# Shaping a minibinder against a HicB-like antitoxin protein

The target is a HicB-like antitoxin domain-containing protein from Streptosporangium.

Target sequence: MTGTPLQLTMRAIRKADYWIALPVDAPIAGGVSGDTLPELYEEVEAAKHFILDAPSEAEIVVTYLYEVAGVSPTVLDTYRELRTQRDQVAARLGETAREAVAALRAAGVSVRDSAALLELSKSRIDQLSA

Starting binder: MEELIEAIEEVFEEGEPISLKEFVEILKEKGVSEEDIEIAKELVKKFLGKLFPGFAKVLEKKGFAIVPSKELAEKLRKYVEELKKNN

Co-folded model of the target and the binder:
Amino acid sequence: MTGTPLQLTMRAIRKADYWIALPVDAPIAGGVSGDTLPELYEEVEAAKHFILDAPSEAEIVVTYLYEVAGVSPTVLDTYRELRTQRDQVAARLGETAREAVAALRAAGVSVRDSAALLELSKSRIDQLSA
Amino acid sequence: MEELIEAIEEVFEEGEPISLKEFVEILKEKGVSEEDIEIAKELVKKFLGKLFPGFAKVLEKKGFAIVPSKELAEKLRKYVEELKKNN
């Protein structure tokens, strides 16, 4: 399989003292269960190729939607999306900082002034210059 | 056996999704013997494995979840009728 990984969306549903995961787009009358979310994730990883009827070598990305009684799914989804955005922004910032340090140093800007301009520590400028 | 099948059908017909463990607890609450519970577990595993052949491996190892519906209960009745034809 080349190109884009296959996508699998699972509903992770909280029961009184355990979790159930059901596929959103599969026409099956069942799913997997686990006593904790880590256990549930393991069960989904073990089953995902069978759920999608995909070859075992296919790359599958699993996305979870969480359902907990008394907890707004919108709040959970929004929080998780914001965490993803934060991580993506942080990754882009790190790459941009490397480019900026390289450009500033090539232009003759000192480590001290580069740190001040980018609002980073001097040691961080040194790290990014390696 | 007919009483056991009727108990399983009642669980399958409606309700929230449940694990195999919770299915067993419900059967215990209905007064099903430990021996019949083991028979029910094997019947359900075979039944679900037939409905979802690629899923059989998962059904053998760990937790699986049952999603009740009238359709599921009807399919179970049909499956049991097919088993009766085999003796």

Nothing here is measured in an experiment: the structures and the effects on binding are all computational predictions.

## The strand pairing and its neighbouring loops

F55L+K57M+A65T is a probable impairment of predicted binding. In the starting binder, F55 lies against target G31 and K57 against target F50, while A65 touches target I20 and G31 and shares a main-chain hydrogen bond with the latter. The variant cannot be placed reliably on the target, and with three mutations together, none can be singled out.

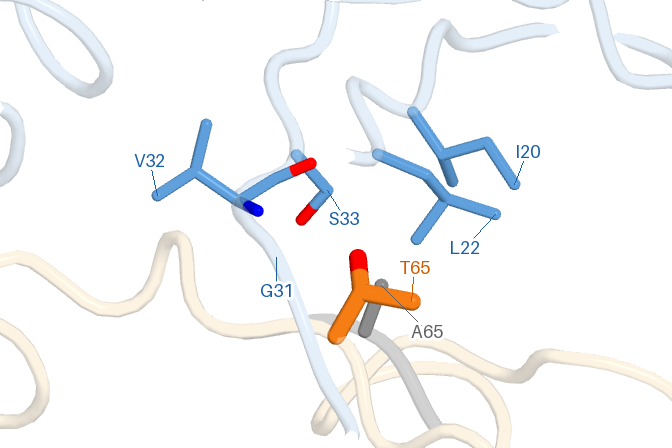
The binder's A65T is shown near target I20, L22 and G31, with the old side chain gray, the new one orange and target residues blue. The close-ups each come from a single predicted structure, whose polar contacts are dashed; the text follows the consensus of the predictions, so the two can differ.

As long as S19L is included, the binder is expected to underperform the current lead, still the starting design. Binder S19 sits in a loop, resting against target Y18 and hydrogen bonding to it through its backbone. Leucine could in principle keep that bond, yet no dependable binding mode emerges, so the site may prefer a small polar side chain.

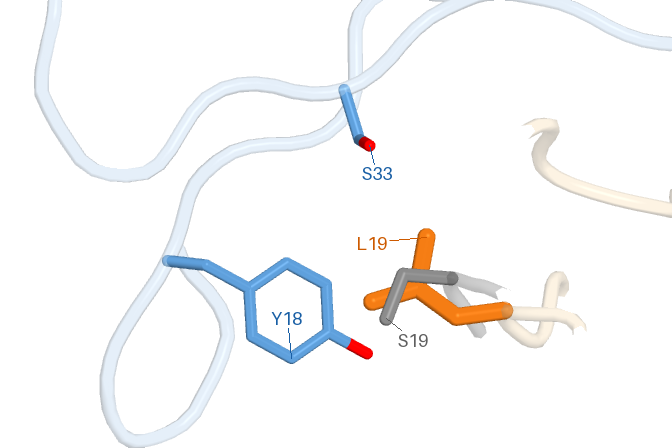
S19L in the binder is shown beside target Y18 and S33.

With P17Y+G54N+A65L, the modelled binder grips the target worse. Binder P17 originally contacts target I20 and L22 and makes a backbone hydrogen bond to target K15, G54 grazes target F50, and A65 pairs with target G31. All three positions gain bulk, and the variant's placement is too uncertain to say which matters.

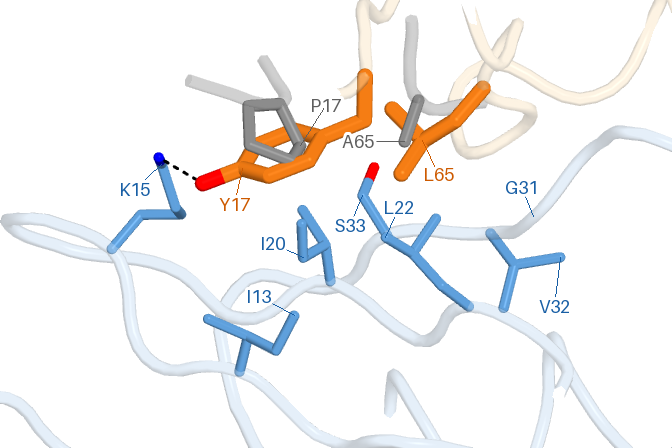
The binder's A65L and P17Y appear with target K15, I20, L22 and G31.

Swapped into the current lead, P17W impairs predicted binding. Proline gives target I20 and L22 a compact nonpolar partner and restrains the binder loop that bonds to target K15. Tryptophan is much larger and removes that restraint, either of which might explain why the complex is no longer well defined.

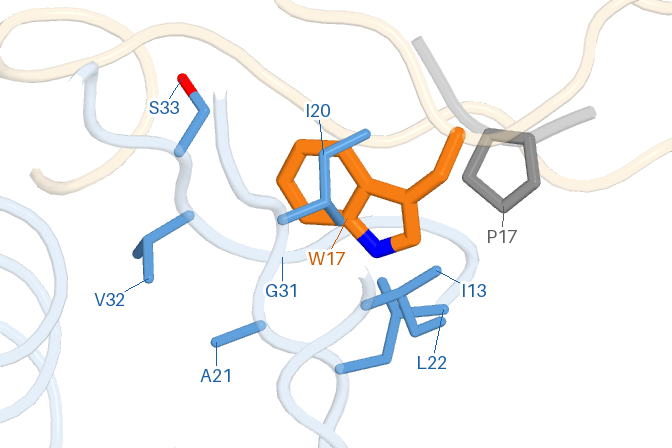
P17W is shown near target I20, L22 and G31, with the variant laid onto the earlier design's pose.

The A65T mutation alone compromises predicted affinity. Binder A65 lies on the strand that pairs with the target's, close to target I20 and G31. The threonine variant finds no convincing position on the target, and I suspect that a branched, partly polar side chain fits poorly where two backbones meet so closely.

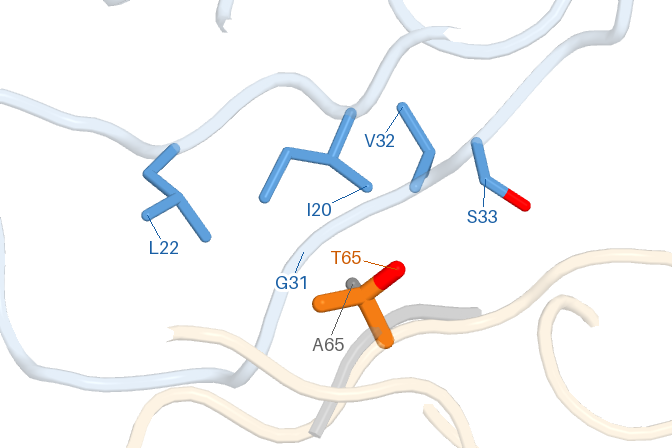
A65T on the binder strand is shown with target I20, L22, G31 and V32.

S19M, when placed in the current lead, shifts computed binding unfavorably. As with leucine, the docking becomes uncertain, so the fate of serine's contacts with target Y18 cannot be read. Methionine is unbranched and flexible, which suggests that the trouble is size or the missing hydroxyl more than shape.

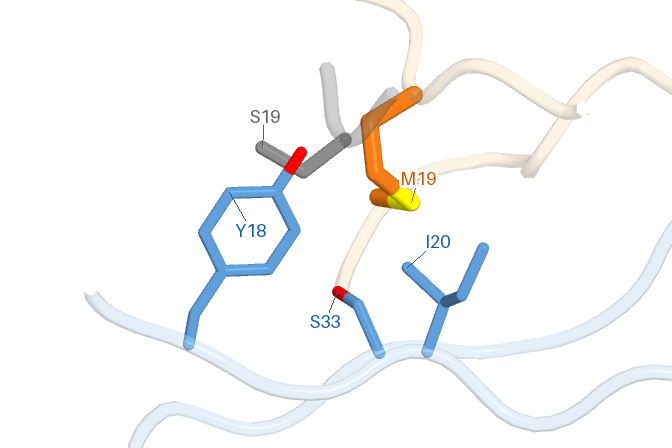
The binder's S19M is drawn with target Y18, I20 and S33.

For E22L+G63Y+F64L, the prediction is a probable impairment. Binder E22 hydrogen bonds to target Y18, while G63 and F64 skim the target strand around V32 and S33. Leucine cannot make glutamate's side-chain bond, and tyrosine may crowd the loop at 63, but there is no trustworthy model of this complex and the effects cannot be separated. The starting design remains the current lead.

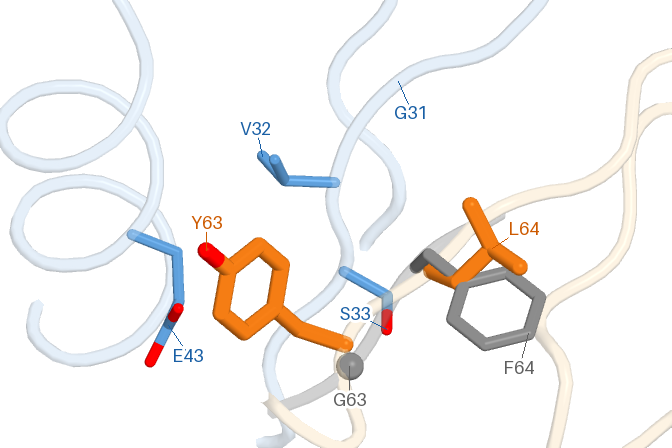
G63Y and F64L in the binder appear with target G31, V32, S33 and E43.

## The target helix and the loop around A29

As long as K61R is included, the binder is predicted to outbind the current lead. Binder K61, in a loop, has no lasting contact with the target, whereas arginine lies against E43 and A46 of the target helix and forms a salt bridge with E43. The charge is unchanged, so the gain probably comes from the reach of the guanidinium group and its good fit to a carboxylate. K61R is carried forward.

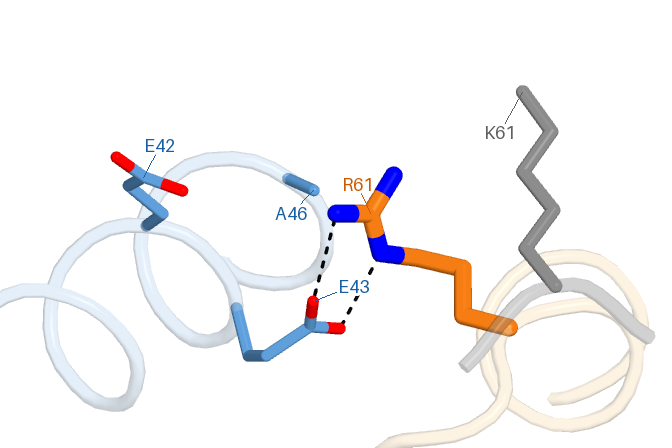
The binder's K61R is shown with target E42, E43 and A46.

With F52Y+G54S+F64I, the binder is computed to grip the target better. Binder Y52 keeps phenylalanine's contacts with target I28 and A29 and adds a hydrogen bond to the A29 backbone. Where glycine only brushed target F50, binder S54 bonds to the F50 backbone and touches target D53. Position 64 goes from glancing contact to a backbone hydrogen bond with target S33, although binder G63 loses a similar bond and F55 loses contact with target G30. The two added hydroxyls are an attractive explanation, but this variant does not isolate them. All three mutations join the current lead.

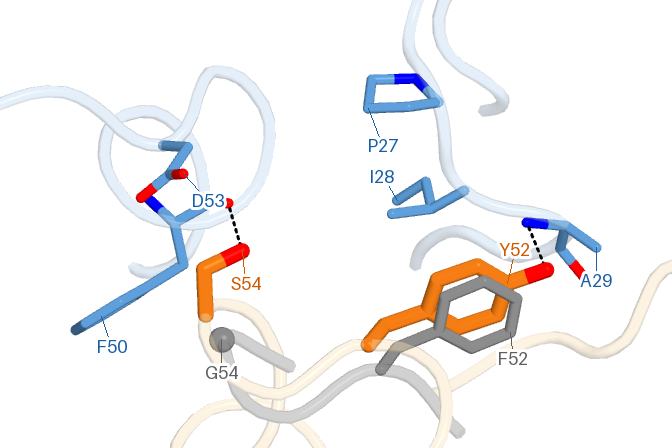
F52Y and G54S in the binder are drawn with target P27, I28, A29, F50 and D53.

## Along the strand edge and around target F50

Introduced into the current lead, V67F weakens predicted binding. Both valine and phenylalanine touch target L22 and A29 and keep the main-chain hydrogen bond with A29. The contacts therefore do not explain the loss, though the ring may be awkward to accommodate.

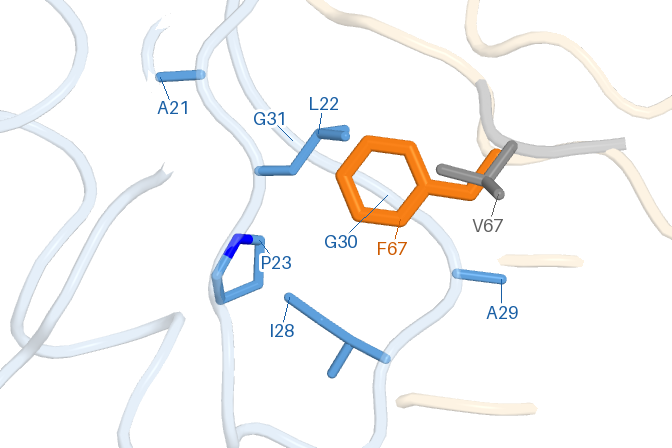
The binder's V67F is shown among target L22, P23, I28 and A29.

The A65N mutation severely compromises predicted affinity. In the current lead, binder A65 nestles against target I20, G31 and V32 while its backbone pairs with G31. With asparagine, the binder has no well-defined seat, plausibly because a larger, polar amide lacks both room and partners in this nonpolar spot.

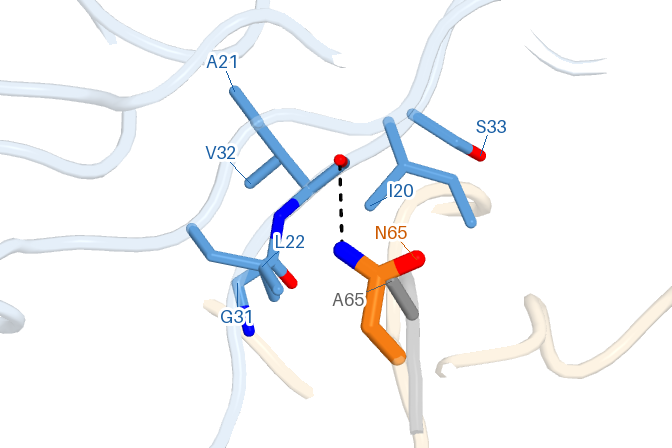
A65N in the binder appears with target I20, L22, G31 and V32.

S54Y, placed in the current lead, moves modelled binding in an unfavorable direction. Tyrosine leans on target F50 but gives up serine's hydrogen bond to that residue's backbone and its contact with target D53. Next door, binder F55 loses contact with target I28 and I51, so the ring seems to disturb the local fit of the binder helix.

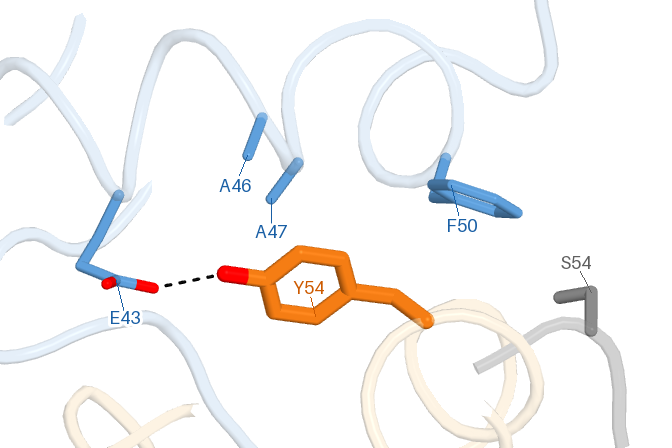
S54Y is shown with target E43, A46, A47 and F50, with the old binder laid onto the new pose.

V58I is a probable wash for predicted binding. From the binder helix, either side chain meets target A47 and F50. This hydrophobic patch apparently tolerates an extra carbon without rewarding it, and valine stays.

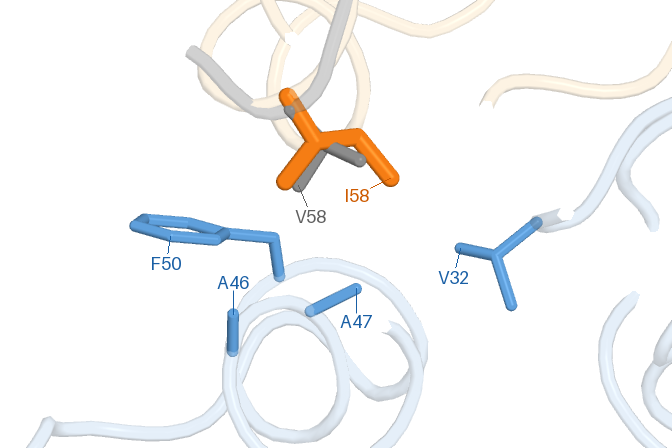
The binder's V58I is drawn beside target V32, A46, A47 and F50.

As long as it carries A65L, the binder is expected to fall far short of the current lead. Alanine's close fit against target I20, G31 and V32 gives way to an unresolved binding mode. Leucine is nonpolar, so polarity cannot be the whole story here. Threonine, asparagine and leucine are all larger than alanine, and lack of space is the simplest reading.

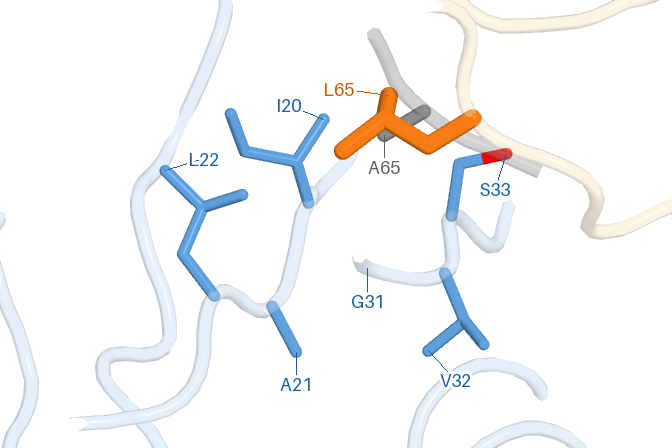
A65L on the binder strand is shown with target I20, L22, G31 and V32.

With S54A, the binder's predicted grip is weaker. Alanine only grazes target F50, losing both the hydrogen bond to its backbone and the contact with target D53. Since this mutation removes just the hydroxyl, and tyrosine also forfeits the bond, it argues that serine's short polar side chain contributes in its own right.

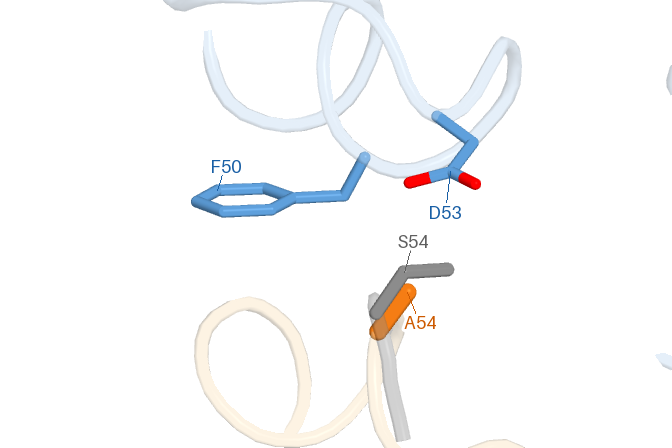
The binder's S54A appears next to target F50 and D53.

## The loop facing target S33 and E43

Swapped into the current lead, K62L impairs computed binding. Binder K62 forms a salt bridge with target E43 in the starting design, but by now it only skims target S33, and leucine makes no persistent contact. So small a change in contacts explains little. Perhaps a positive charge near E43 still helps, or this loop simply prefers a polar residue.

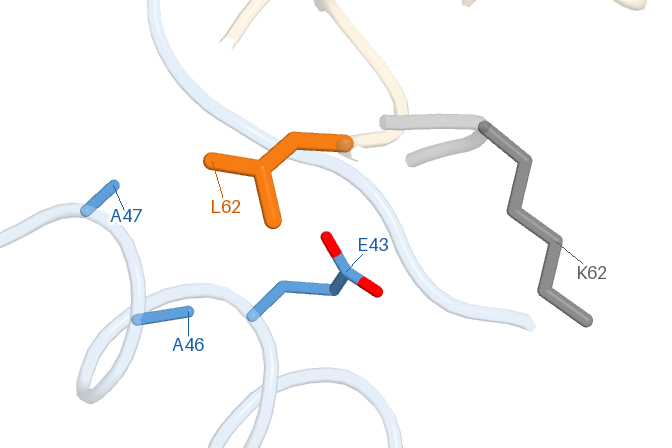
K62L is shown with target E43, A46 and A47, with the old binder laid onto the new pose.

The G63N mutation greatly boosts predicted affinity. In the current lead, binder G63 shares a main-chain-to-main-chain hydrogen bond with target S33. Asparagine keeps it, settles against target S33 and E43, and hydrogen bonds to E43, so one residue links the target's strand and helix, a likely source of the gain. Elsewhere, binder F55 regains target G30 and binder L72 reaches target A29, while R61 loses its contact with target A46. G63N is carried forward.

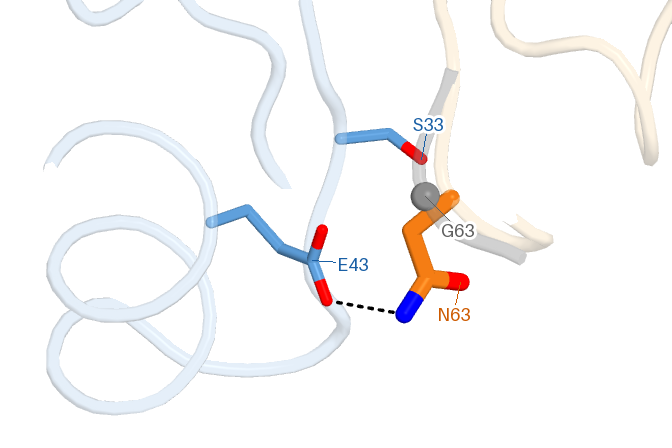
The binder's G63N is drawn with target S33 and E43.

## The binder's second helix and the loop at target Y18

V24G, when placed in the current lead, leaves predicted binding about where it was. Neither valine nor glycine at this position in the binder's second helix has a sustained contact with the target, which fits the neutral result. The mutation is not kept.

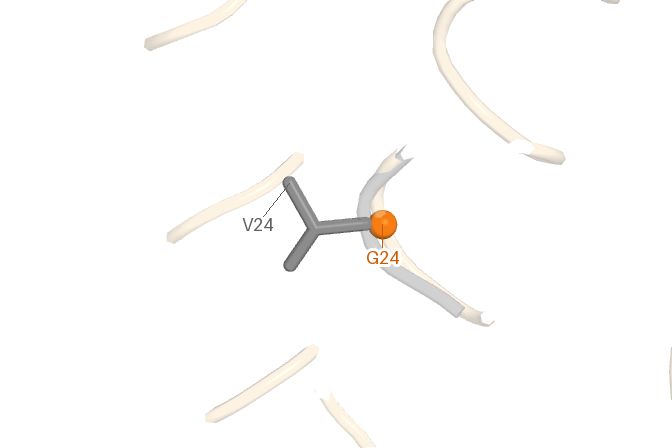
V24G is shown in the binder, with no target residue close enough to be drawn.

S19M in this newer background is a probable impairment of modelled binding. This time the complex can be read: methionine keeps both the backbone hydrogen bond and the contact with target Y18, while binder A65 loses touch with target V32. The local contacts do not explain the result, though a subtle shift along the strand might. Serine stays.

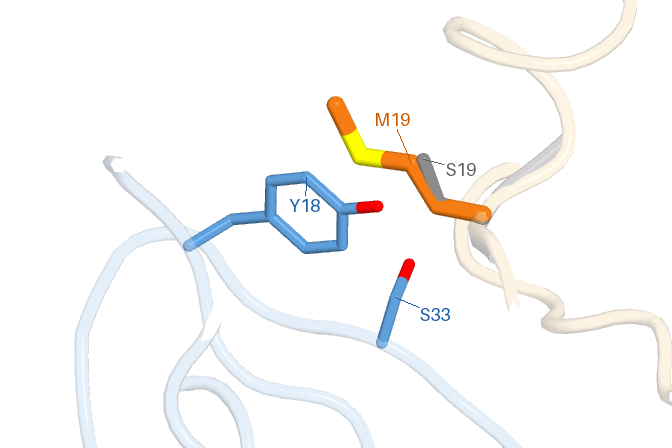
The binder's S19M appears beside target Y18 and S33.

## The whole interface

The best design overall carries F52Y+G54S+K61R+G63N+F64I. It is predicted to bind far better than the start, and its interface is modelled with confidence.

Final binder: MEELIEAIEEVFEEGEPISLKEFVEILKEKGVSEEDIEIAKELVKKFLGKLYPSFAKVLERKNIAIVPSKELAEKLRKYVEELKKNN

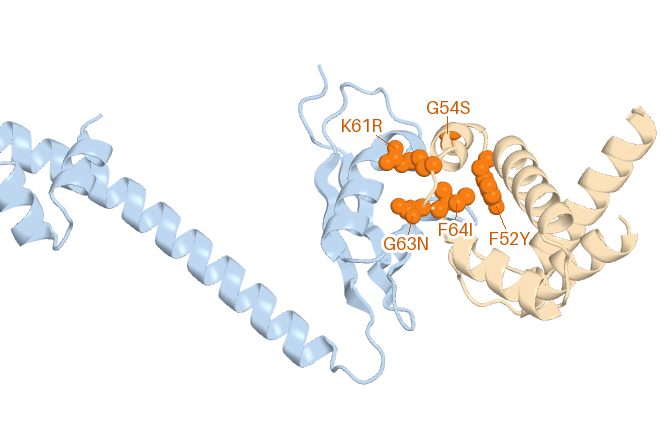
The whole final complex is shown with the target pale blue, the binder pale orange and the side chains that differ from the start as orange spheres.

The predictions favor a binder that runs its backbone along the target's strand and adjoining loop, with binder positions 63, 65 and 67 hydrogen bonded to target S33, G31 and A29 respectively. Alanine suits 65 and valine suits 67. Nonpolar contacts flank this pairing: binder F55 meets target I28, G30, G31 and I51, and valine or isoleucine at 58 covers target A47 and F50.

Around that core, they favor well-placed polar groups. Binder N63 and R61 both engage target E43, and binder S54 bonds to the backbone of target F50. Binder Y52 does the same at target A29, although its benefit, like that of I64, is never tested alone. At the other edge, binder P17 meets target K15 and L22, while S19 and E22 hold target Y18.

What the predictions disfavor is mostly added bulk, above all at binder position 65, but also large aromatics at 17, 54 and 67 and long nonpolar side chains at 19. They also argue against removing the hydroxyl at 54 or trading the lysine at 62 for leucine.